Q: The target is the ATP synthase epsilon chain from unclassified Elusimicrobiota.

Target sequence: MKEKILLSIVTPEKGYLTEGKVDFVTLPALEGEMGILPGHISFVVHLKDGFLRYSSDGEEEMFAILGGFAQVDKNKVIVLAEGAELTKEIDEELARQEYQKAKDDLSKKGAAVDLDAANASLRRSSLRIKALELKGKIRRRKK

Starting binder sequence: SKEMEQLQKMLMALEDMLVEAFNEKKAKGEAAEELLEKIDAAFKAAISHAENSESVSDSLVQTIKRGHRLYMKALN

Predicted structure:
Amino acid sequence: MKEKILLSIVTPEKGYLTEGKVDFVTLPALEGEMGILPGHISFVVHLKDGFLRYSSDGEEEMFAILGGFAQVDKNKVIVLAEGAELTKEIDEELARQEYQKAKDDLSKKGAAVDLDAANASLRRSSLRIKALELKGKIRRRKK
Amino acid sequence: SKEMEQLQKMLMALEDMLVEAFNEKKAKGEAAEELLEKIDAAFKAAISHAENSESVSDSLVQTIKRGHRLYMKALN
Repeated sequence: MKEKILLSIVTPEKGYLTEGKVDFVTLPALEGEMGILPGHISFVVHLKDGFLRYSSDGEEEMFAILGGFAQVDKNKVIVLAEGAELTKEIDEELARQEYQKAKDDLSKKGAAVDLDAANASLRRSSLRIKALELKGKIRRRKK
Repeated sequence: SKEMEQLQKMLMALEDMLVEAFNEKKAKGEAAEELLEKIDAAFKAAISHAENSESVSDSLVQTIKRGHRLYMKALN
């Protein structure tokens, strides 16, 4: 209960290195959601796209994570993600615009369309929209 | 498996170096060339090991390969 986990998240685009002390971390592991407590032996976790949750002093926060790896070592968790974003900082309008643009690009043929970039954008925007739905920030049909 | 345990050790070392490189880039504007060379070599070694390991899924191999390209581009 008094022990803390030092959580760091790193992405290629931001080099987002944050030293944050948290009570626990829940990782979007490939096999399912995995909770991390202080004092575990060292291991590496393969992450899928999903949500990383952590709690600090009774307040829970959530990152949207584009897959990667996490290193767990005693009281330290280092996440190497392809992308990471605090869900409370997600801009609904931009997420919807990115989603629609990616869908449009994927439905087109032509030399000006980079399908890999469009797929990555769709992956990112889809996760962002899911995050907003979980937070109740957008109204949509059920399902 | 022993193949997976070895890969995990390689990935742990790699992650420590990536954190160091991003810290250097933040503090000094760039990471040391020697460190970047070590990171590149570590990625290549992990990929080679994973490709030659029957217990390592293709999905995991591809994730490591994507990381190699993305992180090296981000770090220079």

A: All structures and binding effects here are computed predictions, not experimental measurements.

Q: What happens with Asn23Met and Arg66Ala in the binder?

A: The variant shows a large predicted loss, so the starting design remains the parent. Asn23, in helix 1, has no steady target contact, but Arg66, in helix 3, forms a salt bridge with target Glu82. Alanine cannot supply that charge, which is a plausible cause, although the variant's placement is too uncertain to read new contacts.

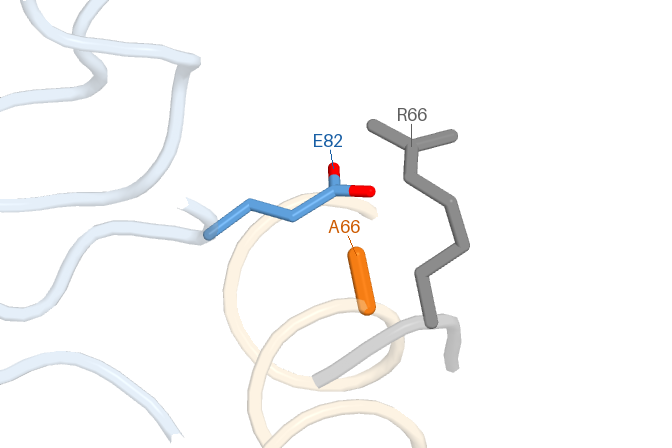
Binder mutation Arg66Ala beside target Glu82, with the old side chain gray, the new one orange and the target blue. Only one of the repeated predictions is pictured each time, with dashes for its possible hydrogen bonds; the text follows the consensus of the predictions, so the two can differ.

Q: And Tyr71His by itself?

A: Predicted binding is reduced. Binder Tyr71, in helix 3, lies against target Thr11, Pro12 and Leu80 and hydrogen-bonds to the backbone of Val10 and Ala81. Histidine's smaller, more polar ring may fill this site poorly, but no reliable complex emerges to show it.

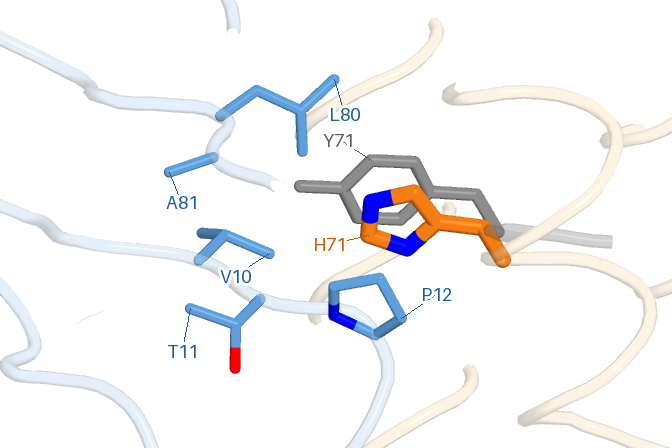
Tyr71His with target Val10, Thr11, Pro12, Leu80 and Ala81.

Q: How about Leu18Ile, Thr63Asn and Leu70His together?

A: The calculation strongly disfavors them. In the parent, Leu18 touches target Leu80, Thr63 hydrogen-bonds to target His46 beside Phe69, and Leu70 rests on target Pro12 and Glu82. The mutations alter shape or polarity at each spot, and with no dependable model of the complex, none can be singled out.

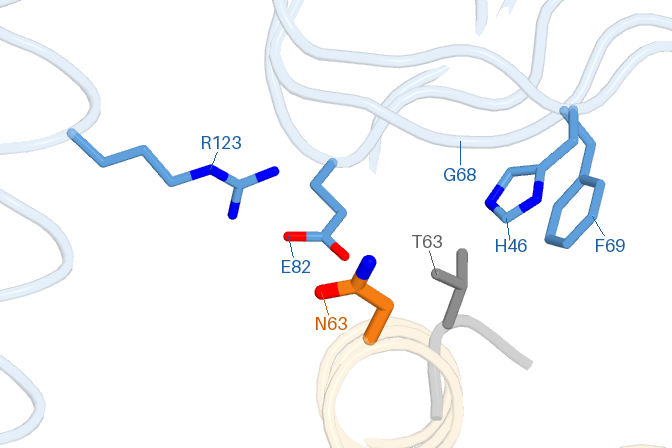
Thr63Asn with target His46, Gly68, Phe69, Glu82 and Arg123.

Q: What do Glu15Gln, Leu18Met and Ile64Phe give?

A: A predicted loss. Binder Glu15, in helix 1, lies against target Phe69, Gln71 and Leu80 and hydrogen-bonds to the Gln71 backbone. Binder Leu18 and Ile64 meet Leu80 and Phe69, respectively. Phenylalanine could crowd that patch, but the binding geometry is unresolved, and so is the cause.

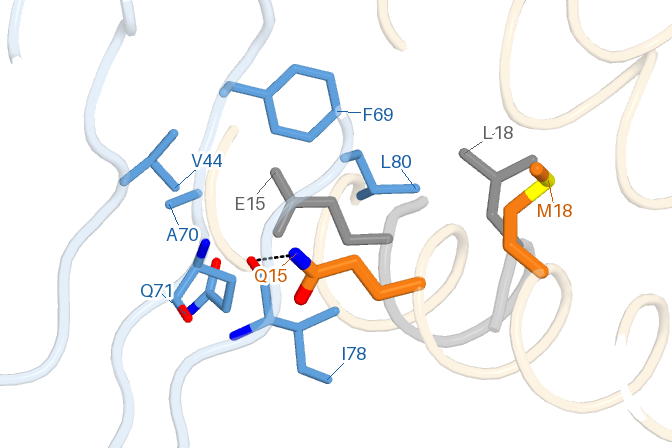
Glu15Gln and Leu18Met with target Val44, Phe69, Ala70, Gln71, Ile78 and Leu80.

Q: Suppose Ser59Tyr is paired with Leu70His?

A: The pair is computed to be very unfavorable, with no trustworthy placement. Ser59, in helix 3, only grazes target His46, and tyrosine adds considerable bulk there. Both variants containing His70 fare badly, which suggests that a polar ring is a poor partner for target Pro12, though neither isolates it.

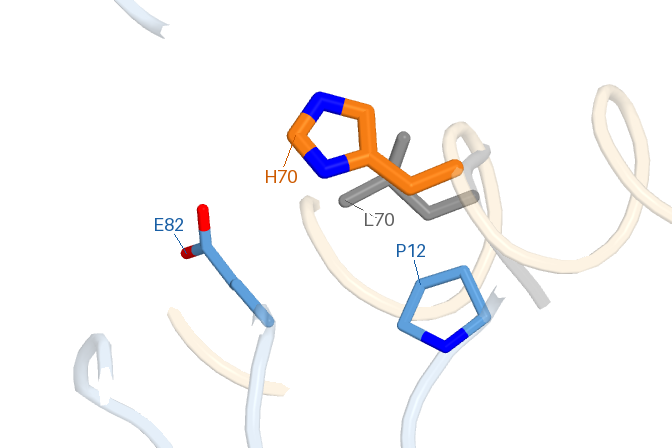
Leu70His with target Pro12 and Glu82.

Q: What about Leu70Ile alone?

A: Predicted binding is reduced. Isoleucine still meets target Pro12 and Glu82, while binder Phe22 loses contact with target Gly15. Branching closer to the backbone may shift how the helices sit, so shape seems to matter here as well as hydrophobicity.

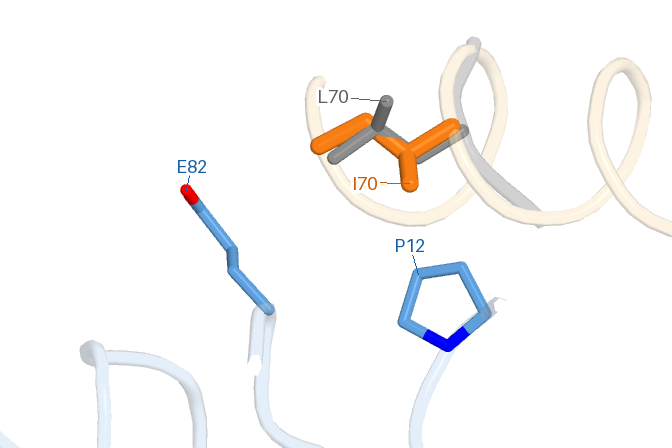
Leu70Ile with target Pro12 and Glu82.

Q: How do Ser59Ala, Leu60Pro and Arg66Ile fare?

A: They bring a large predicted loss. Binder Leu60 normally sits against target His46 and Phe69, and proline there may distort helix 3. Ile66 also removes the charge that pairs with target Glu82. Either could outweigh the small change at 59, but the complex is too uncertain to tell.

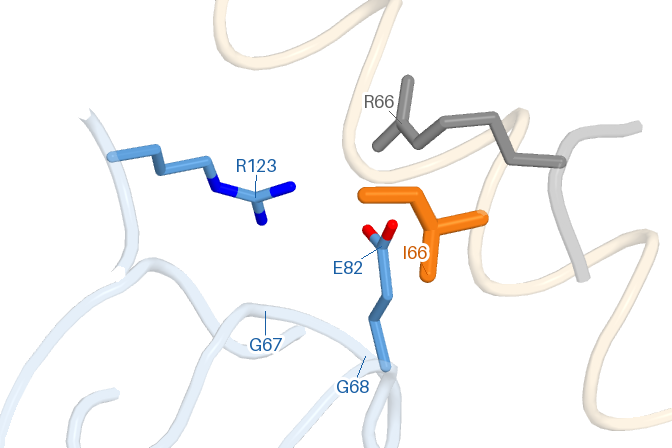
Arg66Ile with target Gly67, Gly68, Glu82 and Arg123.

Q: What does Glu15Met do?

A: Predicted binding is greatly improved, and this variant becomes the parent. Methionine gives up glutamate's hydrogen bond, keeps the contacts with target Phe69, Gln71 and Leu80, and also reaches Val44 and Ala70. The backbone of binder Met12 gains a hydrogen bond to Gln71. A flexible, nonpolar chain probably suits this largely hydrophobic strand surface better than a charge, which is costly to bury.

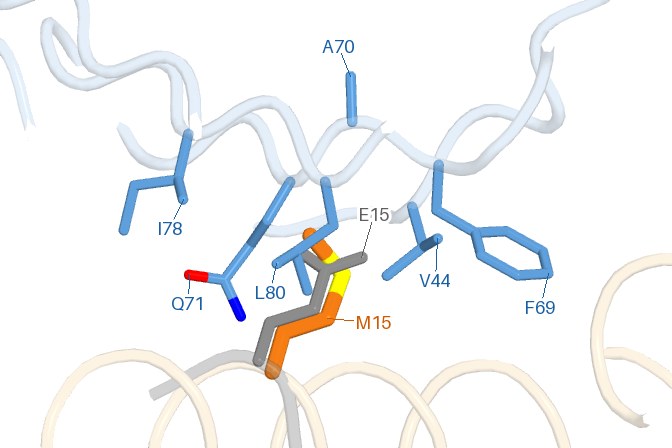
Glu15Met with target Val44, Phe69, Ala70, Gln71, Ile78 and Leu80.

Q: On that parent, what is the effect of Thr63Met?

A: It is disfavored by the calculation. Methionine stays against target Gly68 and Phe69 but loses threonine's hydrogen bond and packing with His46. Binder Arg66 also stops packing against target Glu82. A new hydrogen bond from binder Asn23 to target Tyr16 does not compensate, suggesting that the small hydroxyl side chain at 63 is valuable.

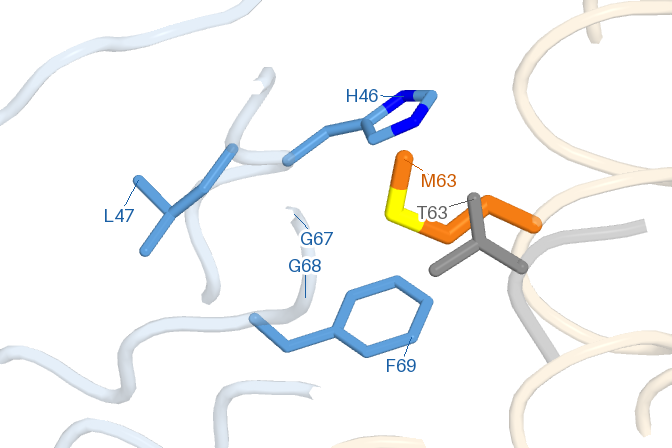
Thr63Met with target His46, Leu47, Gly67, Gly68 and Phe69.

Q: And Leu11Tyr, Phe22Ser and Ser59Glu?

A: Predicted binding is sharply reduced. In the parent's helix 1, Leu11 covers target Val44 and Phe69, and Phe22 covers target Val10 and Pro12. Both hydrophobic contacts receive more polar residues, while Glu59 adds a charge near target His46. Lost nonpolar packing is a reasonable guess, though the variant has no clear binding position.

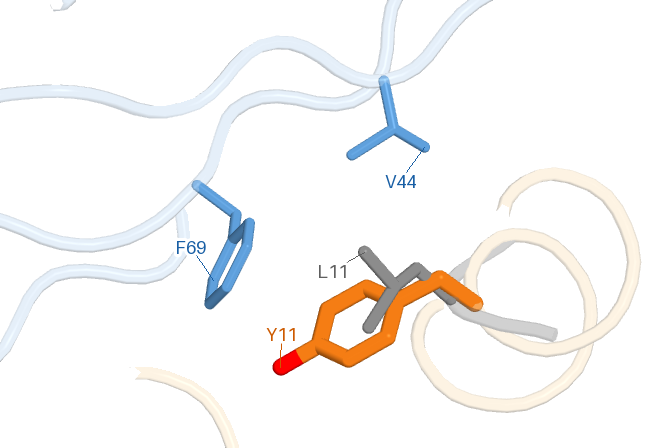
Leu11Tyr with target Val44 and Phe69.

Q: What comes of Leu60Ala with Tyr71Phe?

A: Predicted binding is essentially unchanged, and the parent is kept. Ala60 only brushes target His46 and Phe69. Phe71 loses the backbone hydrogen bonds but still lies against target Thr11, Pro12 and Leu80, and binder Met15 gains contact with target Ile78. Given the histidine result, a hydrophobic ring at 71 may matter more than the hydroxyl, although the two mutations could offset each other.

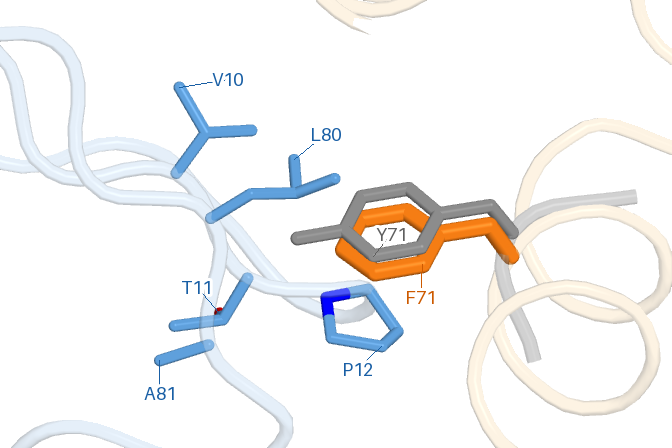
Tyr71Phe with target Val10, Thr11, Pro12, Leu80 and Ala81.

Q: How does the combination of Leu11Phe, Leu60Met and Leu70Pro compare?

A: It is computed to be highly unfavorable. Phe11 and Met60 keep the leucines' target partners, but Pro70 holds only Pro12 and lets go of Glu82. Binder Arg66 also loses its packing with Glu82, and binder Met12 with target Val44. Proline disturbing helix 3 is a likely but unproven explanation.

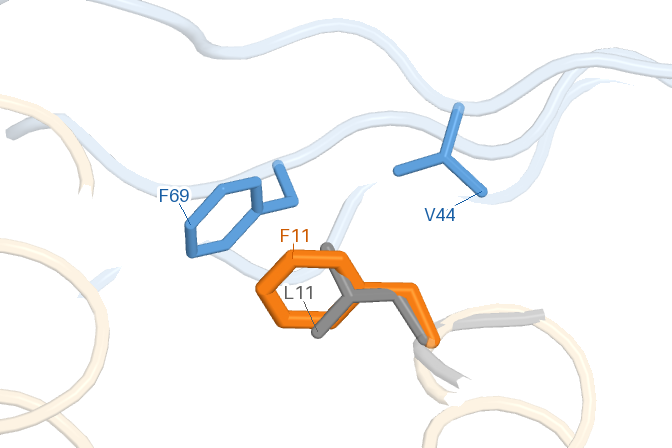
Leu11Phe with target Val44 and Phe69.

Q: What about Asp16Arg plus Arg66Asn?

A: The result is a large predicted loss, without a reliable complex. Asp16, in helix 1, makes only slight contact with target Gln71, and here its charge is reversed. Asn66 cannot form the salt bridge to target Glu82. Every replacement of Arg66 so far accompanies a steep drop, though always alongside other mutations.

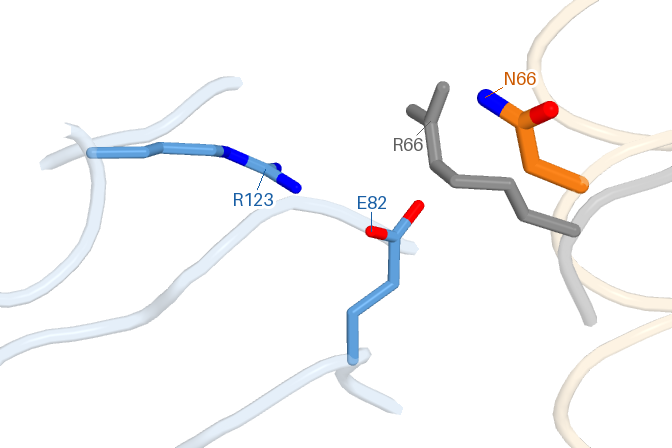
Arg66Asn with target Glu82 and Arg123.

Q: And Gln8Ser with Thr63Ile?

A: These are strongly disfavored by the calculation. Gln8, in helix 1, hydrogen-bonds to the backbone of target Val44, which the shorter serine hardly reaches. Ile63 keeps target Phe69 but loses His46 and Gly68, and binder Tyr71 slips off target Leu80. As with Met63, losing the His46 hydrogen bond probably contributes.

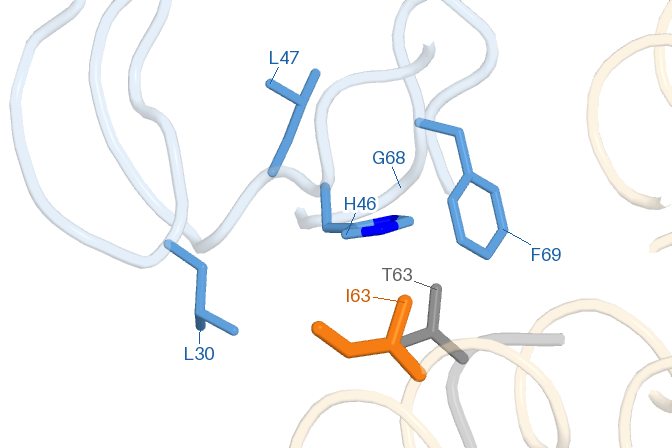
Thr63Ile with target Leu30, His46, Leu47, Gly68 and Phe69.

Q: What happens with Gln8Phe and Leu70Lys?

A: Predicted binding is much reduced. Phe8 touches target Val44 without the hydrogen bond. Lys70 keeps target Pro12 and forms a salt bridge with Glu82, but lies near the target's positive Arg123. Binder Met15 trades target Val44 for Ile78, and binder Thr63 loses target Gly68. Charge repulsion and the missing hydrogen bond may together outweigh the new salt bridge.

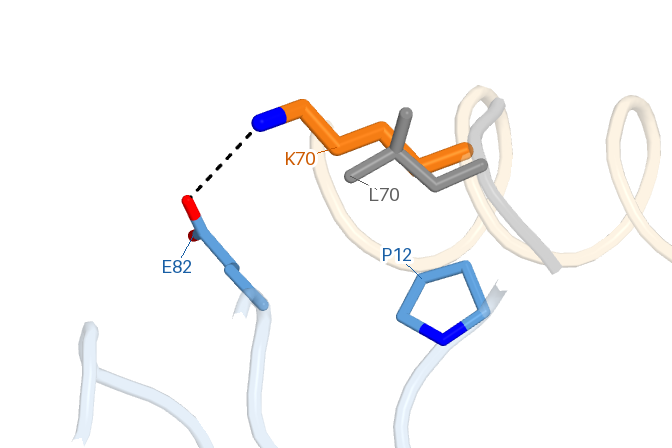
Leu70Lys with target Pro12 and Glu82.

Q: How do Asn23Glu and Ala32Ser turn out?

A: They give a predicted gain, and the variant becomes the parent. Where Asn23 has no steady contact, the longer Glu23 lies against target Tyr16 and hydrogen-bonds to it, despite the like charge of target Glu19 nearby. Binder Asp16 gains a hydrogen bond to target Gln71. Position 32, in a loop, has no steady target contact either way, so Glu23 is the likelier contributor, though it is not tested alone.

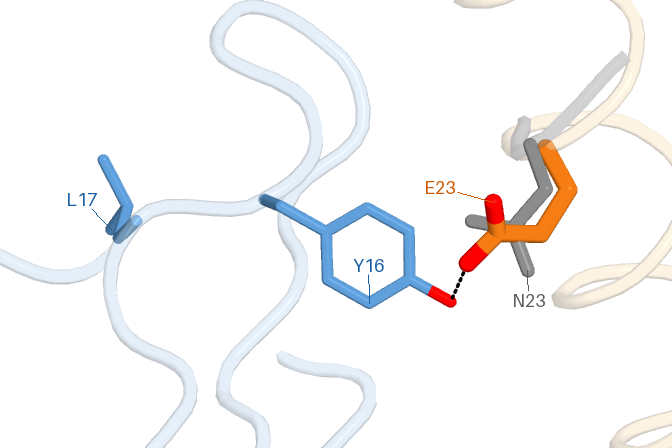
Asn23Glu with target Tyr16 and Leu17.

Q: From there, what do Val19Leu, Leu60Tyr and Leu70Val do?

A: They cause a large predicted loss. Leu19 still meets target Ile78, and Tyr60 still meets His46 and Phe69, but the shorter Val70 no longer reaches Glu82. Binder Met12 gains target Gln71, while Met15 loses Val44, Phe22 loses Gly15, and Glu23 loses its hydrogen bond to Tyr16. The altered side-chain sizes may unsettle the fit of both helices.

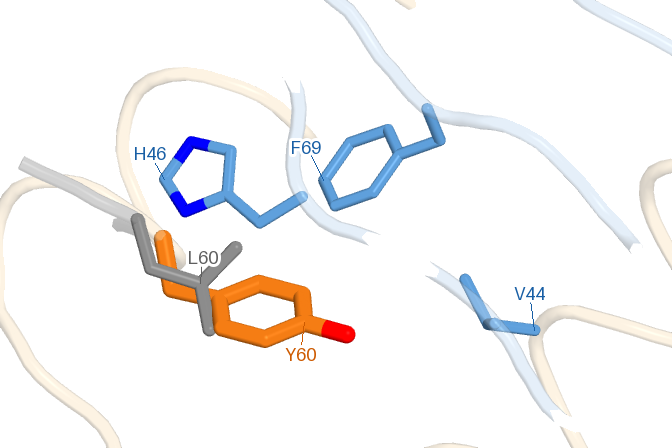
Leu60Tyr with target Val44, His46 and Phe69.

Q: And Glu5Arg, Leu60Ile and Gly67Leu?

A: Predicted binding is improved, and all three are carried forward. Position 5 has no steady target contact before or after, and Ile60 keeps target His46 and Phe69. In helix 3, binder Gly67 has no steady contact, whereas Leu67 reaches target Phe69, Leu80 and Glu82. Helix 1 exchanges some contacts with target Ser42 and Val44 for others with Tyr16, Gln71 and Ile78. Leucine plausibly fills a gap and steadies the helix, but its share is not isolated.

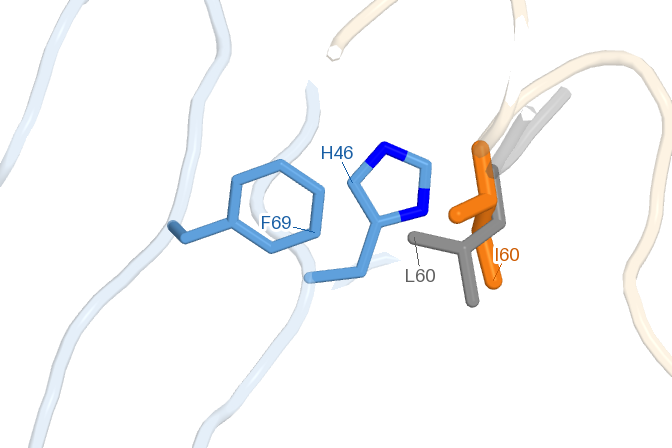
Leu60Ile with target His46 and Phe69.

Q: Which design is best overall?

A: That last variant, which carries Glu5Arg, Glu15Met, Asn23Glu, Ala32Ser, Leu60Ile and Gly67Leu. Its predicted binding is greatly improved over the start, and its interface is modelled with confidence.

Final binder sequence: SKEMRQLQKMLMALMDMLVEAFEEKKAKGEASEELLEKIDAAFKAAISHAENSESVSDSIVQTIKRLHRLYMKALN

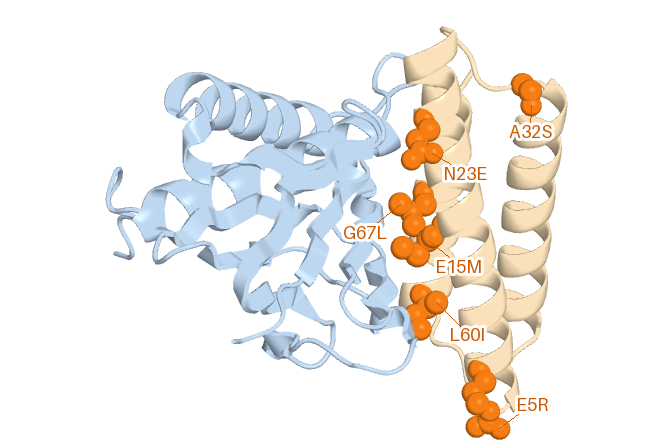
The final complex, with the target pale blue, the binder pale orange and side chains that differ from the start as orange spheres.

Q: What does this target want from a binder?

A: The predictions favor hydrophobic coverage of the target's strands around Phe69 and Leu80, supplied by binder helices 1 and 3. Methionine at binder position 15 has the clearest support, surrounded by Leu11, Leu18, Ile60, Ile64 and Leu67. Around target Val10 and Pro12, they favor keeping binder Phe22, leucine at 70 and a hydrophobic aromatic ring at 71, where phenylalanine appears tolerated.

The favored polar contacts are binder Thr63 to target His46 and, on evidence from combined mutations, Gln8 to the Val44 backbone, Glu23 to Tyr16 and Arg66 to Glu82.

The calculations argue against glutamate at binder position 15, histidine at 71, and replacing Thr63 with methionine or Leu70 with even its isomer isoleucine. Less directly, they caution against proline in helix 3, polar or charged residues at 70, and giving up Gln8 or Arg66.